# A nanobody against the helix and strand of a PepSY domain

This site asks a binder to handle two kinds of chemistry at once: a largely polar helix, and a strand where charged and aliphatic side chains mix with accessible backbone groups. The target is a PepSY domain-containing protein from Stappiaceae, and the binder is a nanobody. All structures and binding effects here are computed estimates that only experiments could confirm.

Target sequence: MTHSKTCRSVQTGLLASSILIGTGAVAIAQIQTGDTVGTSVSQIAHKLETSGYDIREIEVKNNRIEVDVLLDGTKLEIKVDPRSGEVIRVEID

Starting nanobody: QVQLQESGGGLVQAGGSLRLSCAASGSISSKYIVTWYRQAPGKQREWVATMLSSGRIYYASSVEGRFTLSRDNAKNTVYLQMNSLKPEDTAVYYCNLYVSGQEYWGQGTQVTVSS

In silico complex, binder last:
């Protein structure tokens, strides 16, 4: 109870960009802009699944890998620069 | 350590079908991620499809609905069934295996689709 609603619902409009959190739950870390997740589809997908995301769709463009995911019912789009392996942006979908 | 052998390429008319195989040799975990890429002459390598260790599969929009990825774990072999082939699908197709933090590549198999 302590981490389920409080982490996600505390909010205000700012938390609408993403959920929260962080982490009380050590096993799940929310992916944020600037995090390194991988330079290939395989690396990125592995990182997202082991971080608790459910991958819905993957799109690979020349300069960006975009992954639509679910985290706790929230639909997000994660954009990754495949040259650096860093997250460029996380958007609510 | 792990070697991949692609096969099944060839020449086919537009509208036809081919099934590519990627066989892994050696002792590997059943927890692997398979990706197919393709590269046409003069172009950058293009992602085609990925199957996660869970069995979930994702396709590039250019092939979705026409290509189907599958695996046979008893044979350590993955298949890419390619239907409704178009001249734009002409390329060398590469199998990639990601397992235990390592990526392994096959040498590629040529697919040529004539109009």
């Amino acid at each position: 109870m302590t981490h389920s609603k409080t982490c996600r619902s505390v909010q205000t409009g700012l938390l609408a960009s993403s959920i929260l959190i962080g982490t009380g739950a050590v096993a799940i870390a929310q992916i944020q802009t600037g995090d390194t997740v991988g330079t290939s589809v395989s690396q990125i997908a592995h990182k997202l699944e082991t971080s608790g995301y459910d991958i819905r769709e993957i799109e690979v463009k020349n300069n960006r890998i975009e992954v639509d995911v679910l985290l706790d019912g929230t639909k997000l789009e994660i954009k990754v620069d495949p040259r650096s392996g860093e997250v460029i942006r996380v958007e609510i979908d | 350590q792990v070697q991949l052998q692609e096969s099944g390429g060839g020449l086919v008319q537009a509208g036809g079908s081919l099934r590519l195989s990627c066989a892994a040799s050696g002792s590997i975990s059943s927890k692997y991620i398979v990706t197919w890429y393709r590269q046409a002459p003069g172009k950058q390598r293009e992602w085609v499809a990925t199957m996660l260790s869970s069995g979930r599969i994702y396709y590039a929009s250019s092939v979705e609905g026409r290509f189907t990825l599958s695996r046979d774990n008893a044979k350590n072999t993955v298949y890419l069934q390619m239907n409704s082939l178009k001249p734009e699908d002409t390329a060398v197709y590469y199998c990639n295996l990601y397992v235990s933090g390592q990526e392994y590549w096959g040498q590629g198999t040529q697919v040529t689709v004539s109009s």

Numbering is sequential along each chain, with no antibody scheme applied. The site comprises the target's loop residue S40, the helix from V41 to E49, and the strand from D54 to V60. Every swap is in the binder, and each variant is built on and compared with the baseline, the best design up to that point.

## The helix face

T35->Q, in CDR1, is computed to be strongly unfavorable. The threonine hydrogen-bonds to target S42, whereas the variant cannot be docked with confidence. Glutamine can also form hydrogen bonds, so its extra length is the likelier problem.

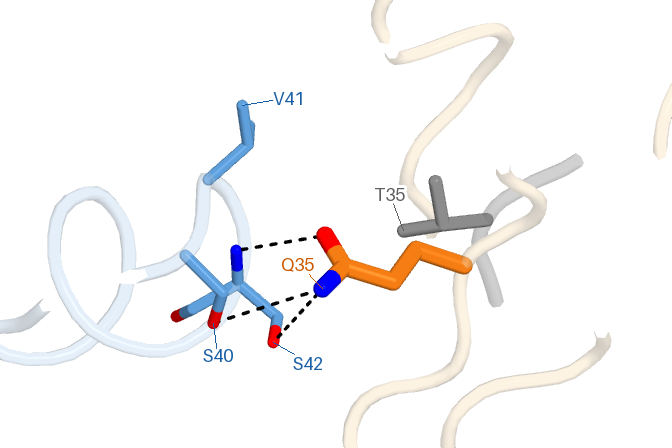
T35->Q beside target S40, V41 and S42, with the old side chain gray, the new one orange and target residues blue. These views use one predicted model apiece and draw its polar contacts as dashes; some don't hold up in repeat predictions, and the text doesn't count them.

L52->Y, in CDR2, makes a much poorer predicted binder. Leucine rests against target E49, and with tyrosine the model finds no reliable arrangement. A long, rigid ring may not fit beside the helix.

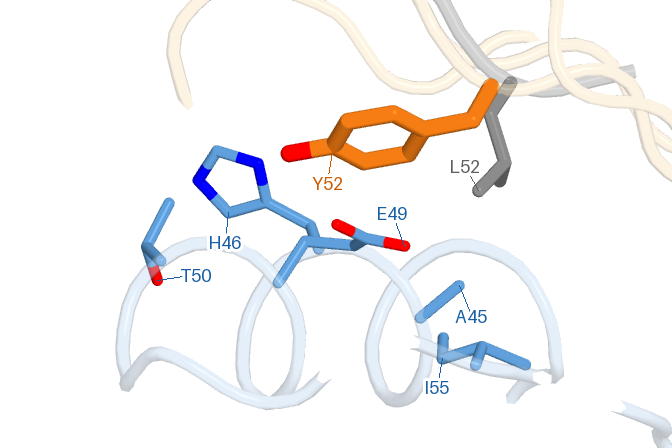
L52->Y near target A45, H46, E49 and I55.

Y98->F, in CDR3, is predicted to boost binding and enters the baseline. Both rings lie against target S42, Q43 and H46, so the contacts alone do not explain the gain. Possibly the tyrosine hydroxyl gives up water without finding a partner, a cost phenylalanine avoids.

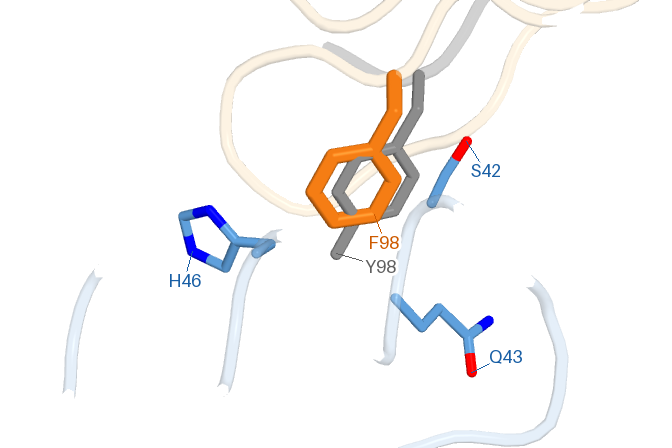
Y98->F with target S42, Q43 and H46.

With L52->H, the nanobody is far less likely to bind, by the model. Histidine could in principle pair with target E49, yet no dependable complex emerges. Together with the tyrosine result, this suggests that a compact aliphatic group suits the spot better than a polar ring.

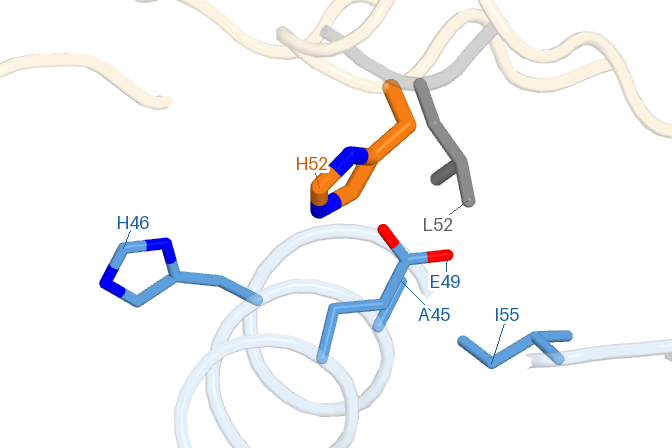
L52->H near target A45, H46, E49 and I55.

## The strand and the ends of the helix

R56->Y, in CDR2, leaves predicted binding about level, so the baseline keeps arginine. That arginine forms a salt bridge with target D54 and a hydrogen bond to the backbone of target I55, while tyrosine makes no lasting contact.

Elsewhere, binder Y37 replaces T35 as the hydrogen-bond partner of target S42, binder I33 moves from S42 to target A45, and binder T50 leaves target V41. This rearrangement may offset the lost salt bridge.

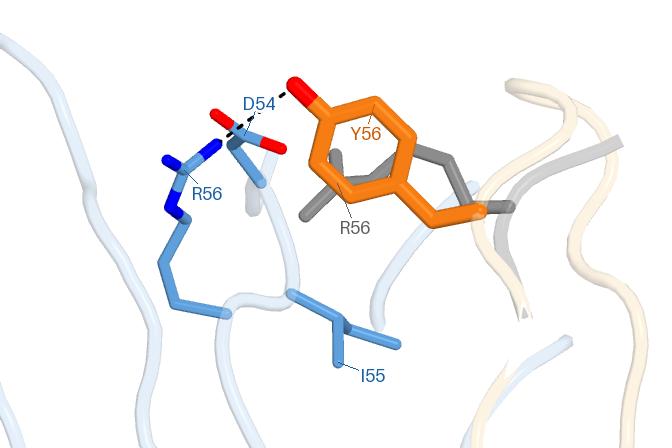
Binder R56->Y opposite target D54, I55 and R56.

I33->F + R56->L is predicted to diminish binding sharply. In CDR1, isoleucine touches target S42 and H46, while phenylalanine sits farther along the helix at A45, H46 and E49. Leucine loses the arginine's polar bonds and only grazes target I55.

Binder T35 and E103 also lose their hydrogen bonds to target S42 and S40, although binder Y37 picks up both partners. The larger ring may displace the helix, but the effects of the two swaps cannot be separated.

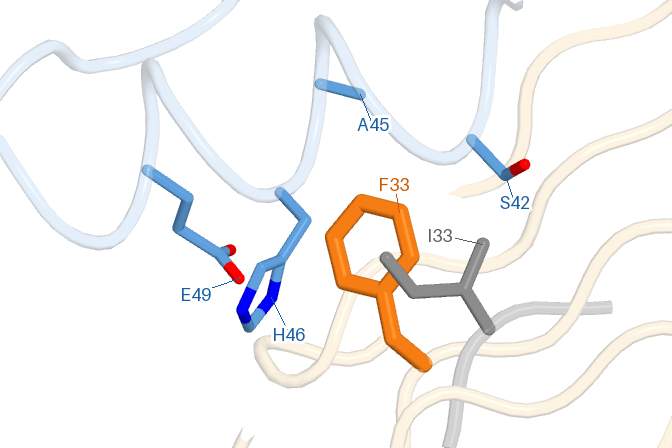
I33->F alongside target S42, A45, H46 and E49.

E103->D, in CDR3, is computed to be unfavorable. Glutamate hydrogen-bonds to target S40, whereas aspartate merely brushes target Q43. The charge is unchanged, which points to reach as the missing property.

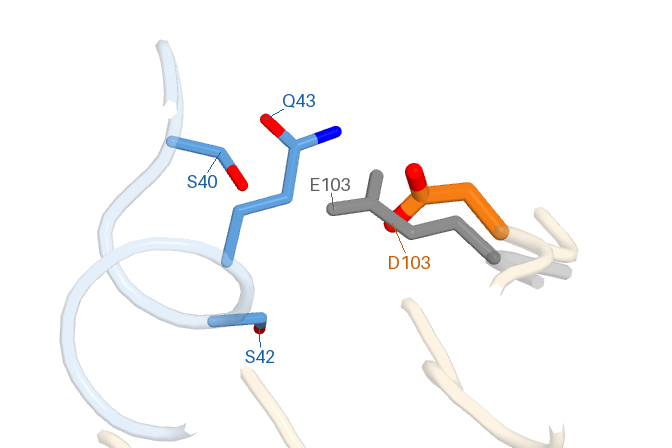
E103->D near target S40, S42 and Q43.

## CDR2 and its neighbors

T50->P gives a far poorer predicted binder. Binder T50 leans on target V41, and the proline variant has no trustworthy docking. Proline removes a backbone NH and restricts the chain, so it may distort the nanobody strand that supports CDR2.

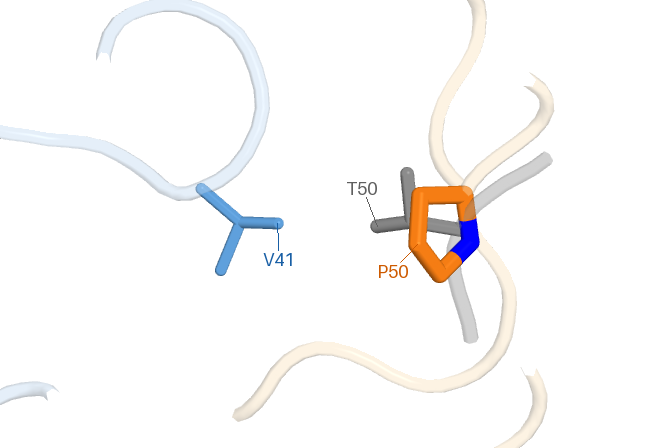
Binder T50->P next to target V41.

I57->S, also in CDR2, is computed to be favorable and is carried forward. Neither side chain holds a contact with the target, so the gain has no direct explanation. An effect on the neighboring binder residues R56 and Y58 is conceivable.

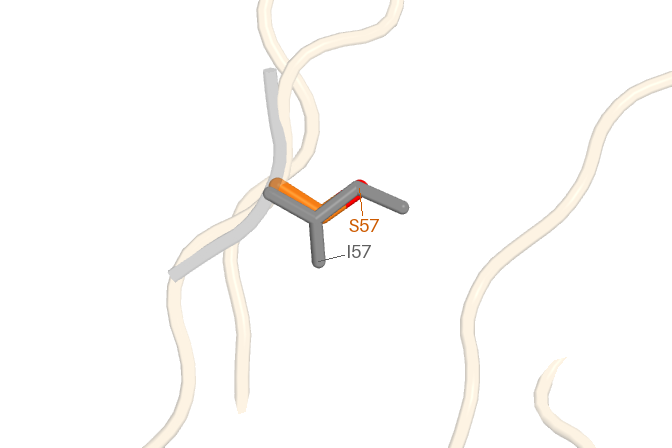
Binder I57->S, with no target residue close enough to draw.

E103->S makes the design much less likely to bind, by the model. In this baseline, glutamate both bonds to target S40 and lies along Q43, and serine engages neither. As with aspartate, a polar group seems of little use on a side chain this short.

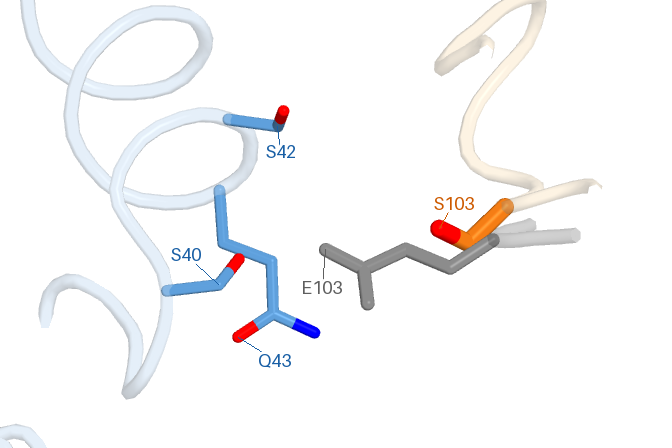
E103->S near target S40, S42 and Q43.

Y58->W, in CDR2, is predicted to diminish binding. Tyrosine covers the target strand from I55 to I58 and hydrogen-bonds to the I55 backbone. Tryptophan still touches target I55, E57 and I58, but bonds to the backbone of target R56 instead and no longer packs against that residue. The larger ring may simply match the strand less well.

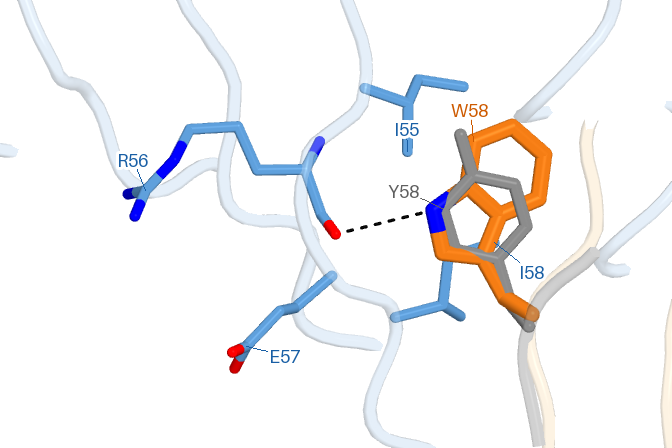
Y58->W over target I55, R56, E57 and I58.

T50->Y + Y58->M is computed to be highly unfavorable. The original residues cover target V41 and the strand respectively, and the variant yields no credible complex. Crowding at V41 and loss of the flat ring over the strand are both plausible causes.

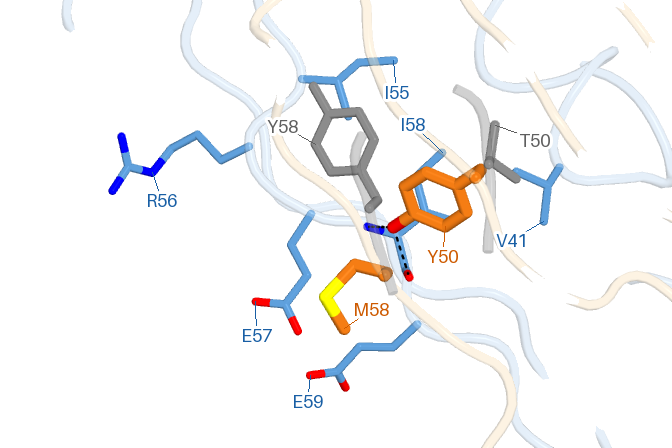
Binder T50->Y + Y58->M near target V41 and the strand from I55 to E59.

## Across the strand and helix

Y58->L + E103->L is a poorer predicted binder. Leucine 58 retains only target I58 from the tyrosine's broad footprint, and leucine 103 touches target Q43 but cannot bond to S40. Binder S53 and S54 gain hydrogen bonds to target E49, which may soften these losses. The decline cannot be assigned to either swap alone.

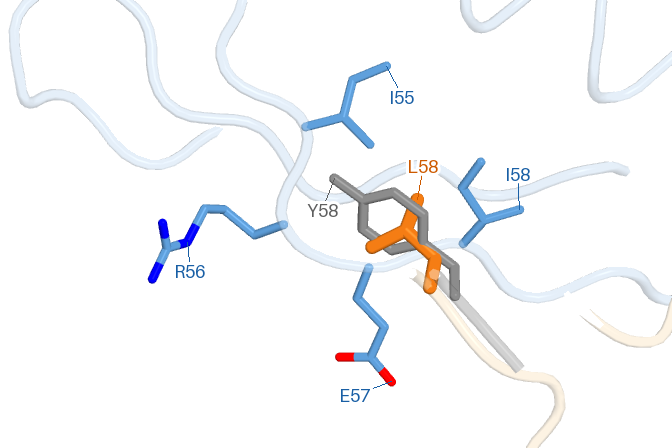
Y58->L over target I55, R56, E57 and I58.

T50->K + F98->I is predicted to diminish binding severely. The baseline residues meet target V41 and the S42, Q43 and H46 patch, but the variant's placement is too uncertain to read contacts from. Lysine brings a long, charged chain toward a hydrophobic valine, and isoleucine lacks the ring's flat surface. Either could be responsible.

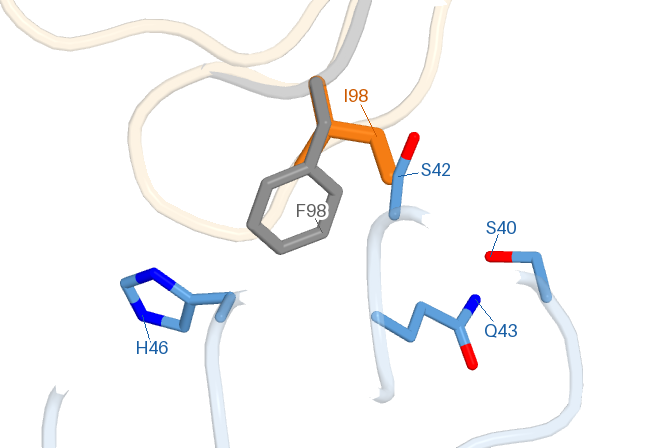
F98->I near target S40, S42, Q43 and H46, with the variant laid onto the earlier design's pose.

K31->N + R56->K is more likely to bind, by the model, and both swaps join the baseline. Position 31, in CDR1, stays clear of the target with either residue. Lysine 56 preserves the salt bridge to target D54 and the bond to the I55 backbone, while binder E103 gains a hydrogen bond to target Q43. That bond may contribute, but neither swap is tested alone.

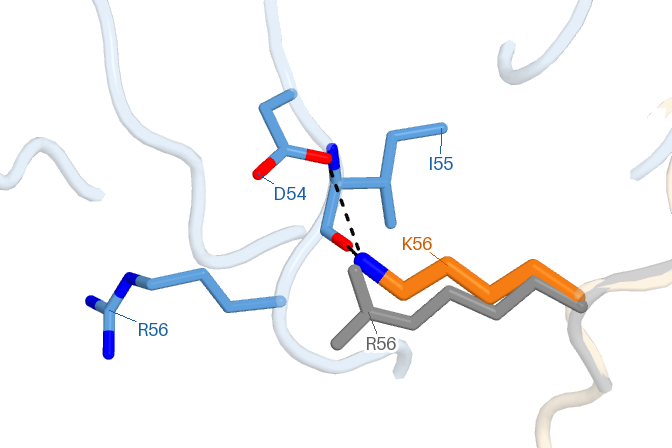
Binder R56->K opposite target D54, I55 and R56.

Y58->F + V99->Q is computed to be roughly neutral and is not kept. Phenylalanine covers the same stretch of strand but lacks the hydroxyl that bonds to the target I55 backbone. Position 99, in CDR3, has no persistent target contact before or after.

The helix contacts shift as they do with R56->Y, including binder Y37 taking over target S42 from T35. Ring coverage may therefore matter more than the hydroxyl, although the shift and the second swap cloud that inference.

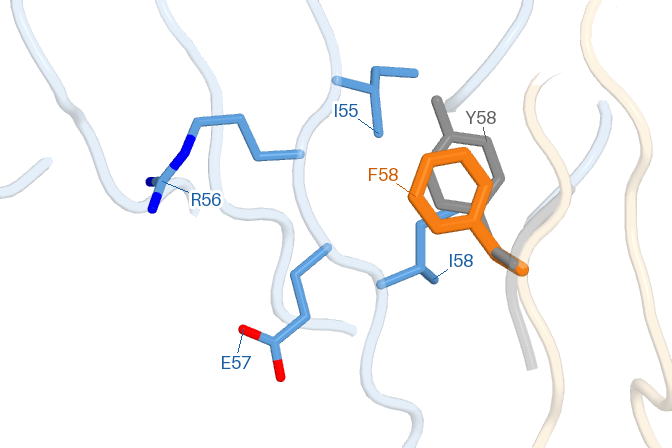
Y58->F over target I55, R56, E57 and I58.

K56->D + F98->T makes a much poorer predicted binder. Aspartate loses the lysine's bonds and presents a like charge to target D54. Threonine reaches only H46 of the ring's former helix patch.

Binder I33 also leaves target S42, and the hydrogen bond from binder E103 to target Q43 gives way to simple contact. New bonds from binder S53 and N96 to target E49 and S42 apparently fail to compensate. Both swaps could contribute to the drop.

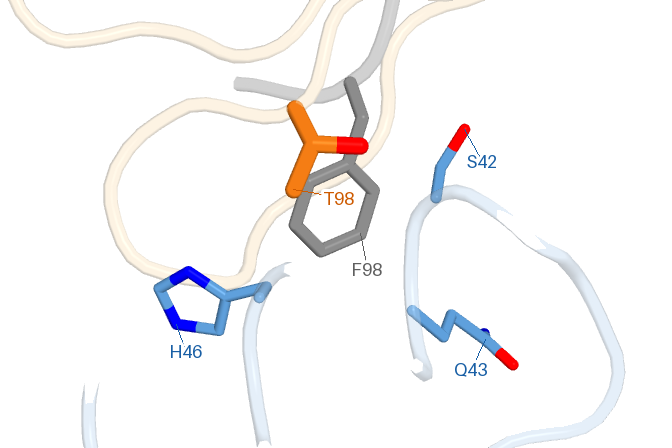
F98->T with target S42, Q43 and H46.

## The whole interface

The best design carries K31->N + R56->K + I57->S + Y98->F. It is a far better predicted binder than the starting nanobody, and its interface is modelled with confidence.

Final nanobody: QVQLQESGGGLVQAGGSLRLSCAASGSISSNYIVTWYRQAPGKQREWVATMLSSGKSYYASSVEGRFTLSRDNAKNTVYLQMNSLKPEDTAVYYCNLFVSGQEYWGQGTQVTVSS

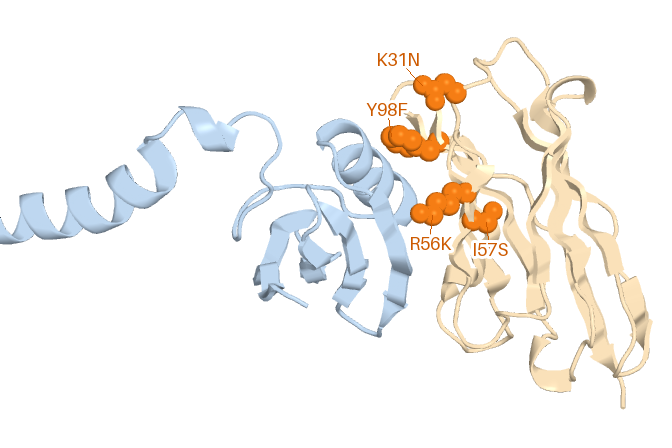
The final complex, with the target pale blue, the binder pale orange and side chains that differ from the start as orange spheres.

Along the helix, the predictions favor phenylalanine at binder position 98 against target S42, Q43 and H46, with isoleucine 33 alongside and leucine 52 at target E49. Threonines at binder positions 35 and 50 suit target S42 and V41. Glutamate 103 has the length and polarity to bond to target S40 and Q43.

Along the strand, they favor a six-membered aromatic ring at binder position 58, with framework W47 covering target V41, I58 and V60, though W47 is never varied. Lysine 56 complements target D54, but the tyrosine variant suggests that this salt bridge is dispensable. Serine 57 is preferred to isoleucine for reasons the contacts do not reveal.

The predictions argue against glutamine at binder position 35, polar rings at 52, proline at 50, tryptophan at 58 and shorter side chains at 103. With less certainty, because the evidence comes from paired swaps, they also discourage bulk at 33 or 50, an acid at 56, and removing the ring at 58 or 98.